Variants of a minibinder against a DUF4352 protein

Our target is a DUF4352 domain-containing protein from Peribacillus, with this sequence: MSHTVIAENKKPIEFDEDSEQKPKELGTFKLGEKVNVVGHIITLTNVHYTKERNEFEETQPKEVLAFDIEYQNGTKEEQVVSPGDFEVYDSKGEKMELYALDTLTESVQAGKHVNGPAAFGVTGNAPYEIFYTDYTTGSKAKWIMEVK

The minibinder starts as: MLRLPGLTLRLLKARKLPKRRGIDSYLYKAELLEGEGIDPKNTTVFVRVKINDEGEADIFVEIYDYKKRIWILYPYPGIYLQ

The predicted pose of the binder on its target:
Amino acid sequence: MSHTVIAENKKPIEFDEDSEQKPKELGTFKLGEKVNVVGHIITLTNVHYTKERNEFEETQPKEVLAFDIEYQNGTKEEQVVSPGDFEVYDSKGEKMELYALDTLTESVQAGKHVNGPAAFGVTGNAPYEIFYTDYTTGSKAKWIMEVK
Amino acid sequence: MLRLPGLTLRLLKARKLPKRRGIDSYLYKAELLEGEGIDPKNTTVFVRVKINDEGEADIFVEIYDYKKRIWILYPYPGIYLQ
Repeated sequence: MSHTVIAENKKPIEFDEDSEQKPKELGTFKLGEKVNVVGHIITLTNVHYTKERNEFEETQPKEVLAFDIEYQNGTKEEQVVSPGDFEVYDSKGEKMELYALDTLTESVQAGKHVNGPAAFGVTGNAPYEIFYTDYTTGSKAKWIMEVK
Repeated sequence: MLRLPGLTLRLLKARKLPKRRGIDSYLYKAELLEGEGIDPKNTTVFVRVKINDEGEADIFVEIYDYKKRIWILYPYPGIYLQ
């Protein structure tokens, strides 16, 4: 029995670098704070190193940084949330890369919420700077995370 | 072989993820065979398949483009699997 795939039109999610809107830096926030980024309501918690590994990753990092995302869709439209919406930089400003685990990637209806982890392969040292950017407006929030 | 609008993929190995809220989830390592605007030879690809108890799936294709150093996410919600 073959699978029949009925797919909707492709909707890739990429950065919008041509926005004429001026980005707003919303500030630096603490773990556990509920942060509203233009309707995307985000709480980050539980920052730690995990020993969980994905054997399918080509290069294994020195450590895997994980944190929990609580996402509430405070917009009027369905949204997709994923760890790719975040950027992580080490203490020297080097960008760390996404690490594929059982991480939060969900479609979220307007007014609904989800939670799940994010993971990044880190080769540099804490503290880490974590950014979330709303690509429609360029508005962004930052967290600074120590890890023990 | 998995054919989606704009992408043709070969699914390689799968790992079953913990079930959450009645949703079965799978993470596949995959190979991009064809993709509009993407050089298949310079990518890392993962496919997440999330299947509800009615057999309807949301498929998310995550492609790392080594040249641009970005992750590109392609959501394909509401796919009915046999």

All the structures and binding effects we discuss are computed predictions, not measurements.

We begin with R48M. In the starting binder, our parent sequence for now, R48 reaches from strand 4 to hydrogen-bond with target T103 and the backbone of L101. The variant ranks worse, and the calculation cannot place it reliably. Methionine cannot donate those hydrogen bonds, which probably explains the loss.

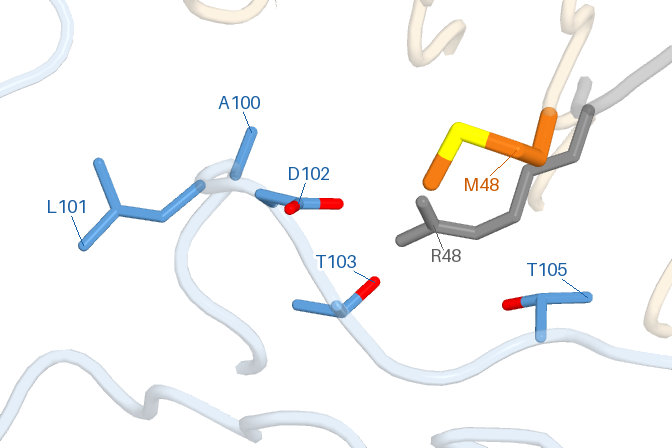
R48M near target L101 and T103, with the old side chain gray, the new one orange and target residues blue. Here and below, any dashes link polar atoms that lie close in one sampled model; the text counts only contacts that most of the models share.

Next come F60H and L73W together. Binder F60, on strand 5, rests against target T105 and E106, while binder L73, on strand 6, touches target V80 and T105 and pairs backbones with I13. The calculation disfavors the combination. No dependable binding geometry emerges, and we cannot separate the effect of the polar histidine from that of the bulky tryptophan.

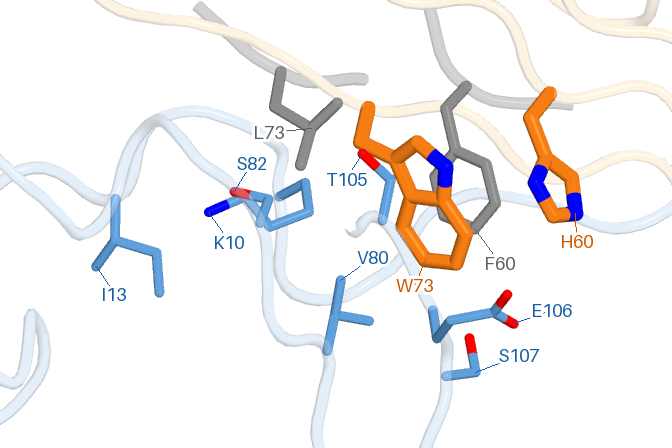
F60H and L73W with target I13, V80, T105 and E106.

With E62L, we replace a strand 5 glutamate that hydrogen-bonds to target T105. This is predicted to diminish binding. The binder's placement becomes uncertain, perhaps because leucine offers the threonine no polar partner.

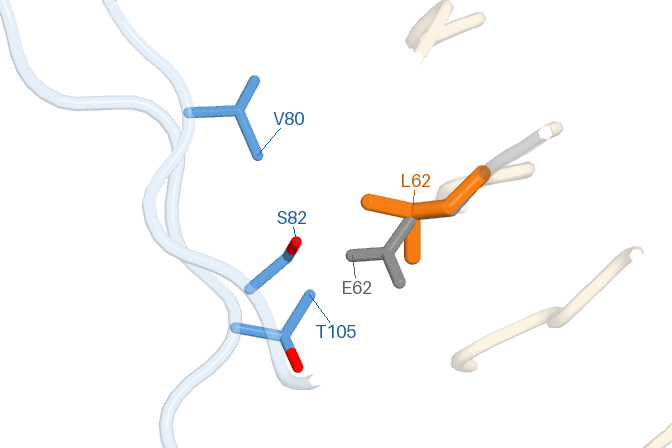
E62L near target V80, S82 and T105, with the old binder overlaid on the new pose.

Now consider F46W, on strand 4, where the phenylalanine lies against target F56, E57 and A100. This variant ranks far better and becomes the parent sequence. Tryptophan keeps those partners and adds target N54, suggesting that its larger ring covers these loops more fully. The binder also shifts: its L27 meets target A100, its R15 trades a salt bridge with target E52 for contact with N54 and F56, and its K29 leaves target F56.

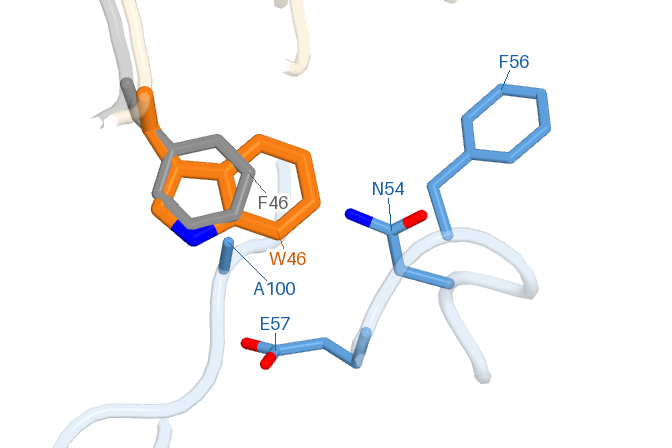
F46W among target N54, F56, E57 and A100.

R48Q puts glutamine in place of the arginine that bonds to target L101 and T103 and now also touches T105. It is strongly disfavored, with no trustworthy pose. Glutamine can donate hydrogen bonds, so polarity alone seems insufficient here without arginine's reach or charge.

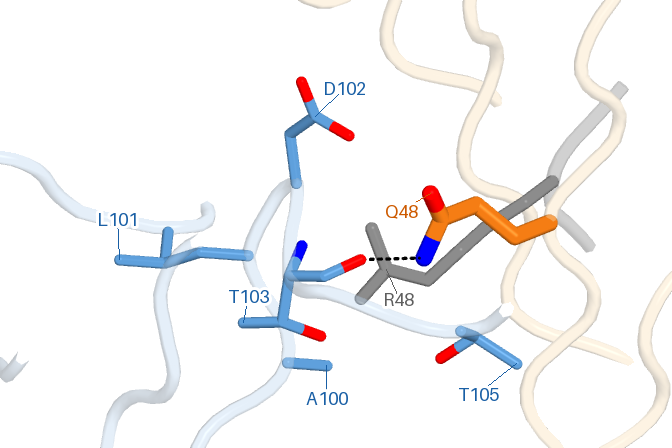
R48Q beside target L101, T103 and T105.

On strand 6, L73G removes a side chain that leans on target V80. The prediction is a large drop in binding. The glycine makes a backbone hydrogen bond with target A7, and binder R69 gains one to target K95, but binder F60 loses target E106. Those bonds apparently cannot offset the lost packing, and glycine may loosen the strand as well.

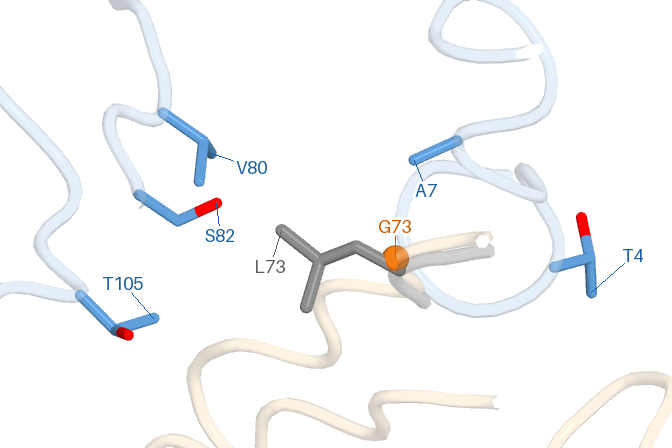
L73G with target A7, V80 and T105.

P18Y and R20K fall in the same binder loop, where P18 grazes target D102 and R20 forms a salt bridge with it. Together they rank far worse. The tyrosine settles against target D102, but the lysine finds no lasting partner. As the binder moves, its L27 loses target L101 and its Y64 loses target E97. The missing salt bridge or the loss of proline's stiffness could be responsible.

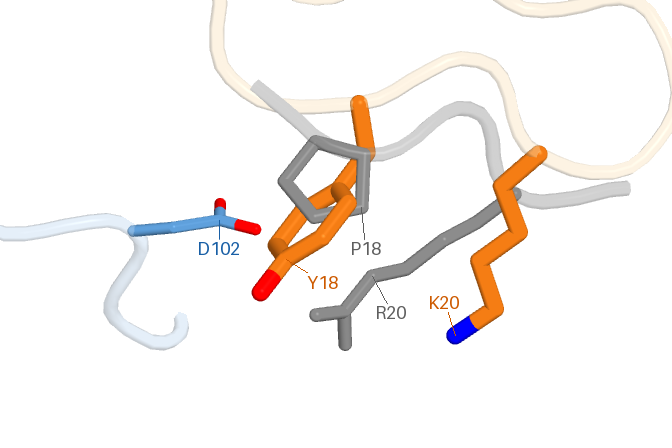
P18Y and R20K around target D102.

What about R48I, a branched, hydrophobic replacement for the arginine contacting target L101, T103 and T105? Predicted binding falls steeply, and the complex has no reliable arrangement. Isoleucine generally suits a strand, but its side chain has nothing to offer these polar groups, which is the likely problem.

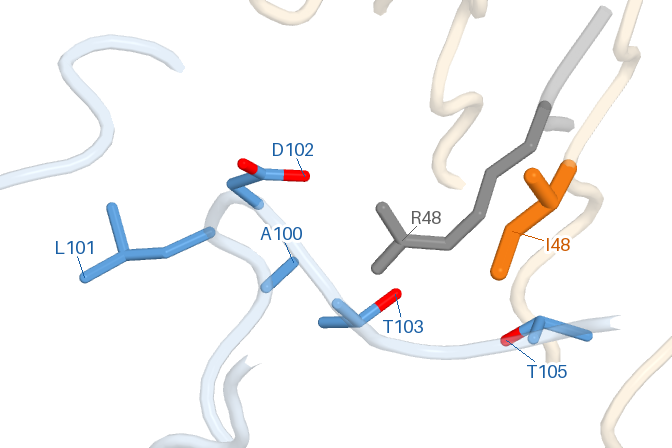
R48I alongside target L101, T103 and T105.

I23R changes a binder loop residue that has no consistent contact with the target. The mutation is predicted to boost binding, and it joins F46W in the parent sequence. The new arginine forms a salt bridge with target E106, although binder R48 loses its packing against target T105. A long, positive side chain seems to put an idle position within reach of an acidic one.

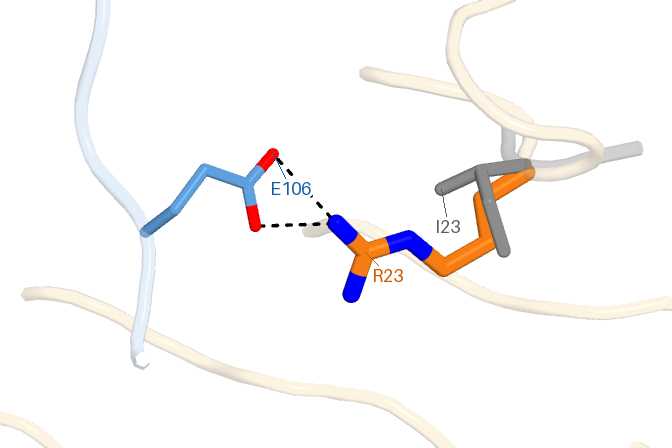
I23R and target E106.

I70R makes the same substitution on strand 6, where the isoleucine touches target E8. The ranking hardly moves, so we keep I70. In a shifted pose, the arginine only skims target E14, F15 and E17. Nearby acids presumably count for little unless a steady pairing forms.

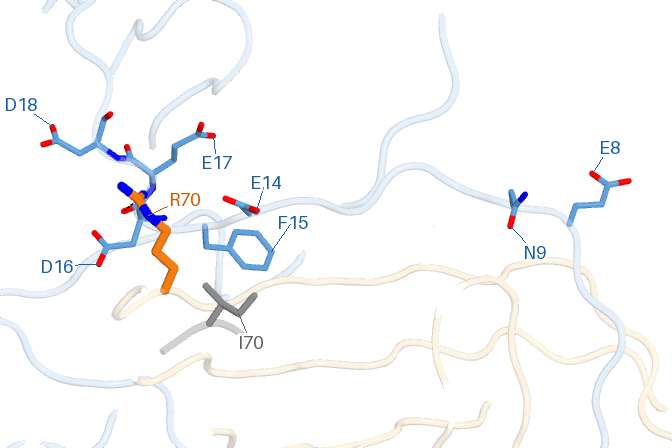
I70R with target E8, E14, F15 and E17.

Our next variant combines L17K and F60L. In the binder, loop residue L17 sits against target D102, and F60 covers target T105 and E106. The calculation heavily disfavors this pair and leaves its position on the target unresolved. Losing the aromatic ring may matter, but this variant cannot tell us which mutation is to blame.

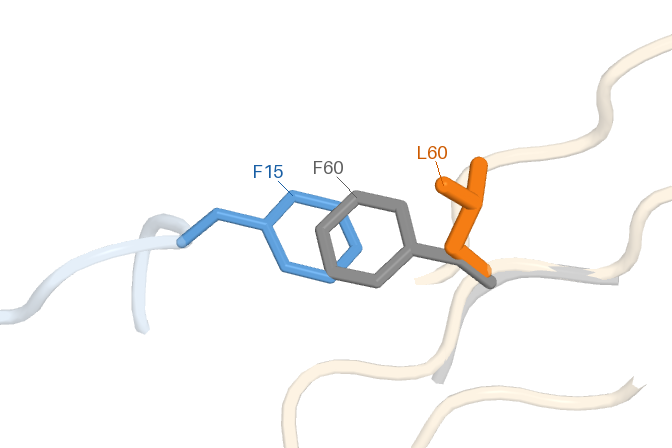
F60L and target F15, with the old binder superimposed on the new pose.

R69N shortens a strand 6 side chain that only brushes target E97. Predicted binding is essentially unchanged, and the parent sequence stands. The asparagine touches target M1 and makes a backbone hydrogen bond to H3. Both lie at the end of the target chain, where flexibility may limit what a contact is worth.

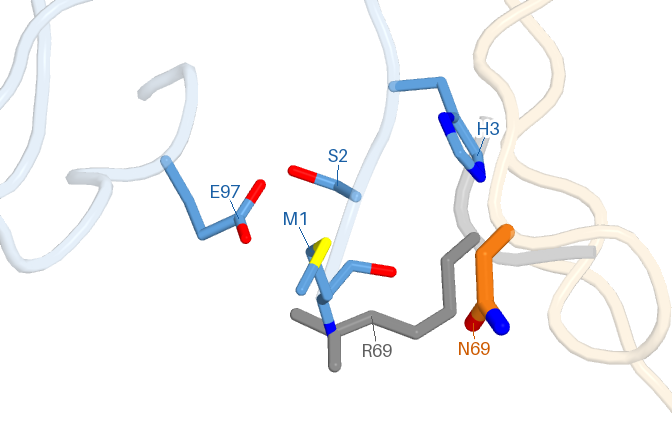
R69N with target M1, H3 and E97.

R48L exchanges the arginine hydrogen-bonded to target L101 and T103 for leucine. This ranks much worse, with no convincing pose. Methionine, glutamine, isoleucine and leucine have now all fallen short, suggesting that this target loop favors arginine's long, charged, hydrogen-bonding side chain.

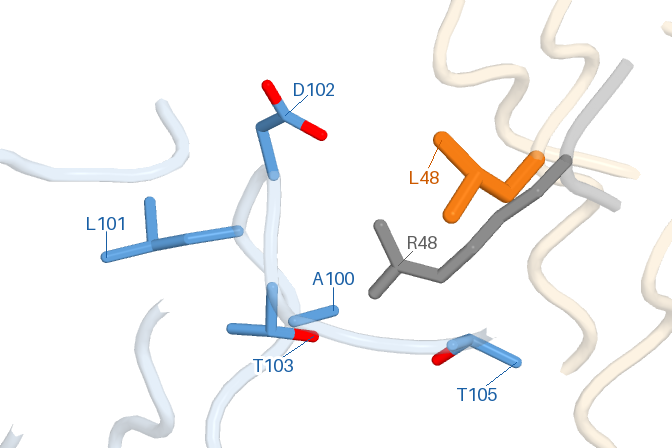
R48L next to target L101, D102 and T103.

Take L17S, which puts a small polar residue where the binder's leucine meets target D102. The calculation has no real preference, so leucine stays. Serine still touches target D102 and adds a hydrogen bond to it. The pose shifts, and binder R15 gains salt bridges to target E52 and E55 and a hydrogen bond to the backbone of R53. These added contacts do not explain the flat result.

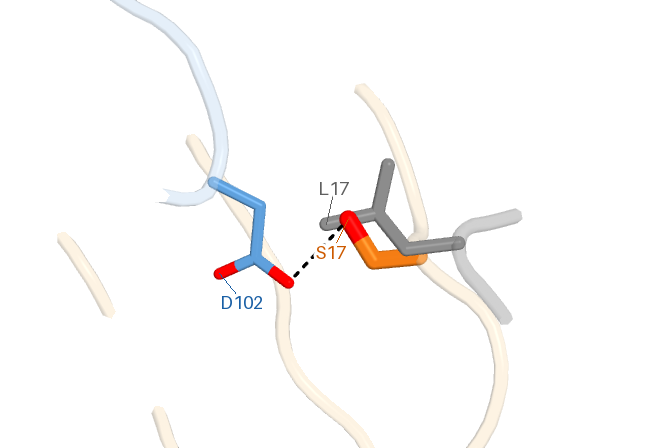
L17S beside target D102.

Now we pair P5N with T44K. Binder P5, in a loop, has no stable partner at this stage, and T44, on strand 4, makes only glancing contact with target E58. The variant is favored, and both mutations enter the parent sequence. With the binder repositioned, its N5 pairs backbones with target A7, its K44 forms a salt bridge with target E57, and its R15 gains one with target E55. Asparagine supplies a backbone NH that proline lacks, and lysine complements an acidic loop, so either or both could help.

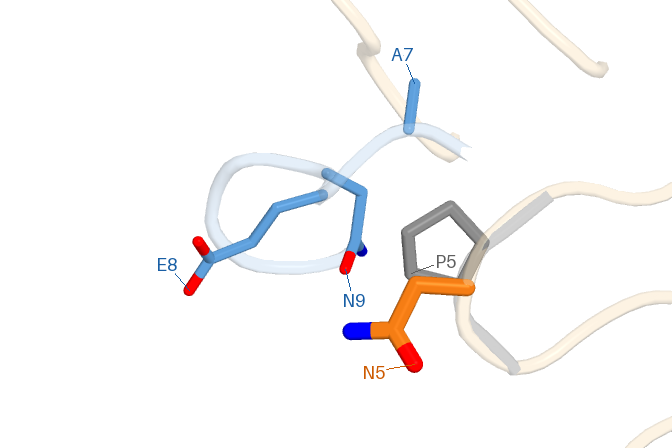
P5N near target A7, E8 and N9, with the old binder laid over the new pose.

R3K alters strand 1, where the arginine touches target T4 and shares a backbone hydrogen bond with I6. It ranks about level with the parent sequence and is not kept. Lysine retains only a faint contact with target T4, suggesting that these particular interactions contribute little.

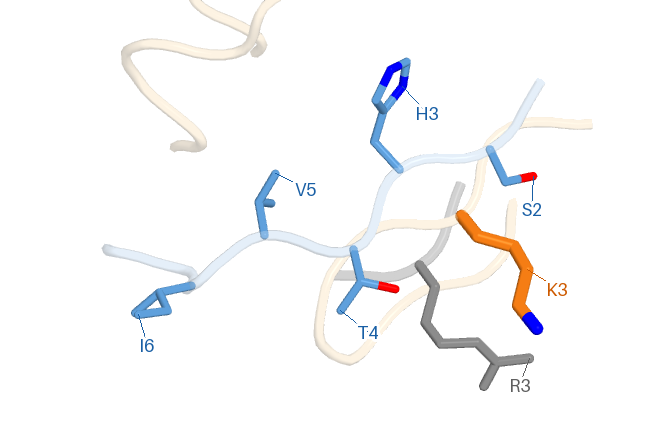
R3K with target T4, V5 and I6.

K13V and F60S arrive together. Binder K13, on strand 2, lies against target F56, and binder F60 against target T105 and E106. The pair is predicted to diminish binding sharply. Valine preserves the contact with target F56, but serine scarcely reaches target T105, and binder R21 loses its hydrogen bond to the backbone of target N115. That points toward F60S, although the two mutations are not separated here.

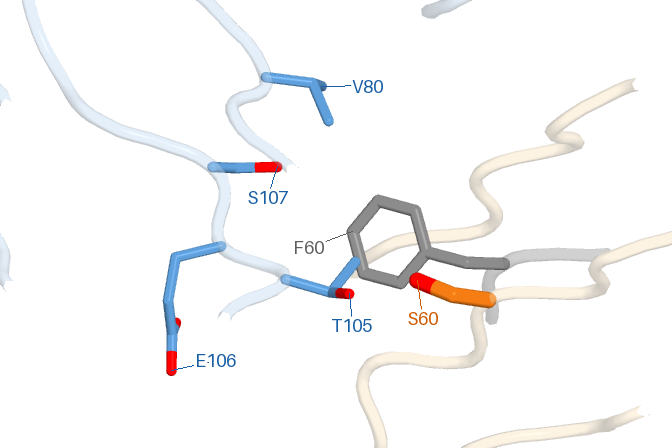
F60S near target V80, T105, E106 and S107.

F60N, on its own, replaces that same ring over target T105 and E106 with a small amide. The variant ranks far worse. Asparagine holds on to target T105 but not E106, and binder R21 again loses target N115. Binder L27 gains contact with target L101, and binder D58 no longer sits near the like charge of target E106, yet neither change compensates. Every variant lacking F60 has fared poorly, so its broad aromatic face probably matters.

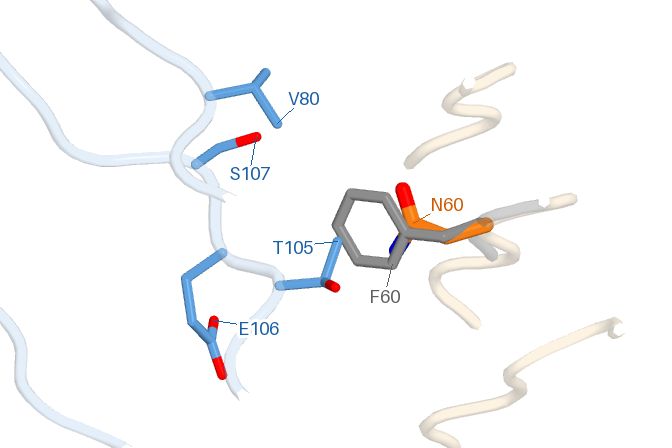
F60N with target T105 and E106.

The best design overall carries F46W, I23R, P5N and T44K, and ranks far better than the start, with a confidently predicted interface. Its sequence is: MLRLNGLTLRLLKARKLPKRRGRDSYLYKAELLEGEGIDPKNTKVWVRVKINDEGEADIFVEIYDYKKRIWILYPYPGIYLQ

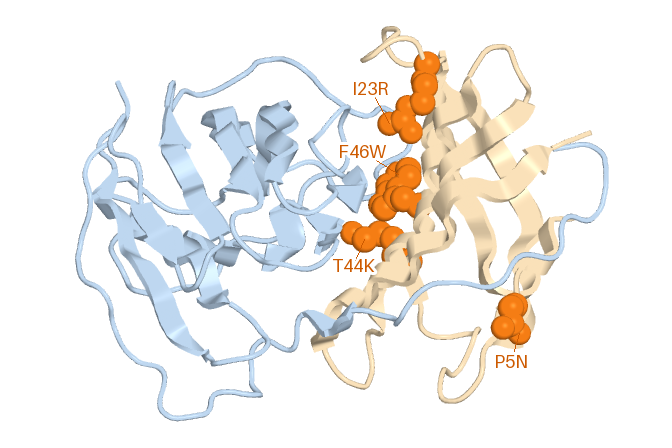
The whole final complex, with the target pale blue, the binder pale orange and side chains that differ from the start as orange spheres.

So what does this target want from a binder? The predictions favor a sheet with tryptophan at 46 against target N54, F56, E57 and A100, arginine at 48 bonding to target L101 and T103, and phenylalanine at 60 over target T105 and E106. They also favor leucine at 73, which in the final model touches target I13 and F15 as binder strand 6 pairs with their backbone.

Around that center, the calculation prefers positive side chains that actually reach an acid: binder R23 to target E106 and, on the less certain evidence of paired mutations, binder R20 to target D102 and binder K44 to target E57. A free backbone NH at binder position 5 may help too, while positions 3, 17, 69 and 70 each tolerate a substitution without gain. The changes to avoid, by these predictions, are neutral replacements for binder R48, smaller or more polar residues at 60, glycine at 73 and, at least in the starting design, leucine at 62.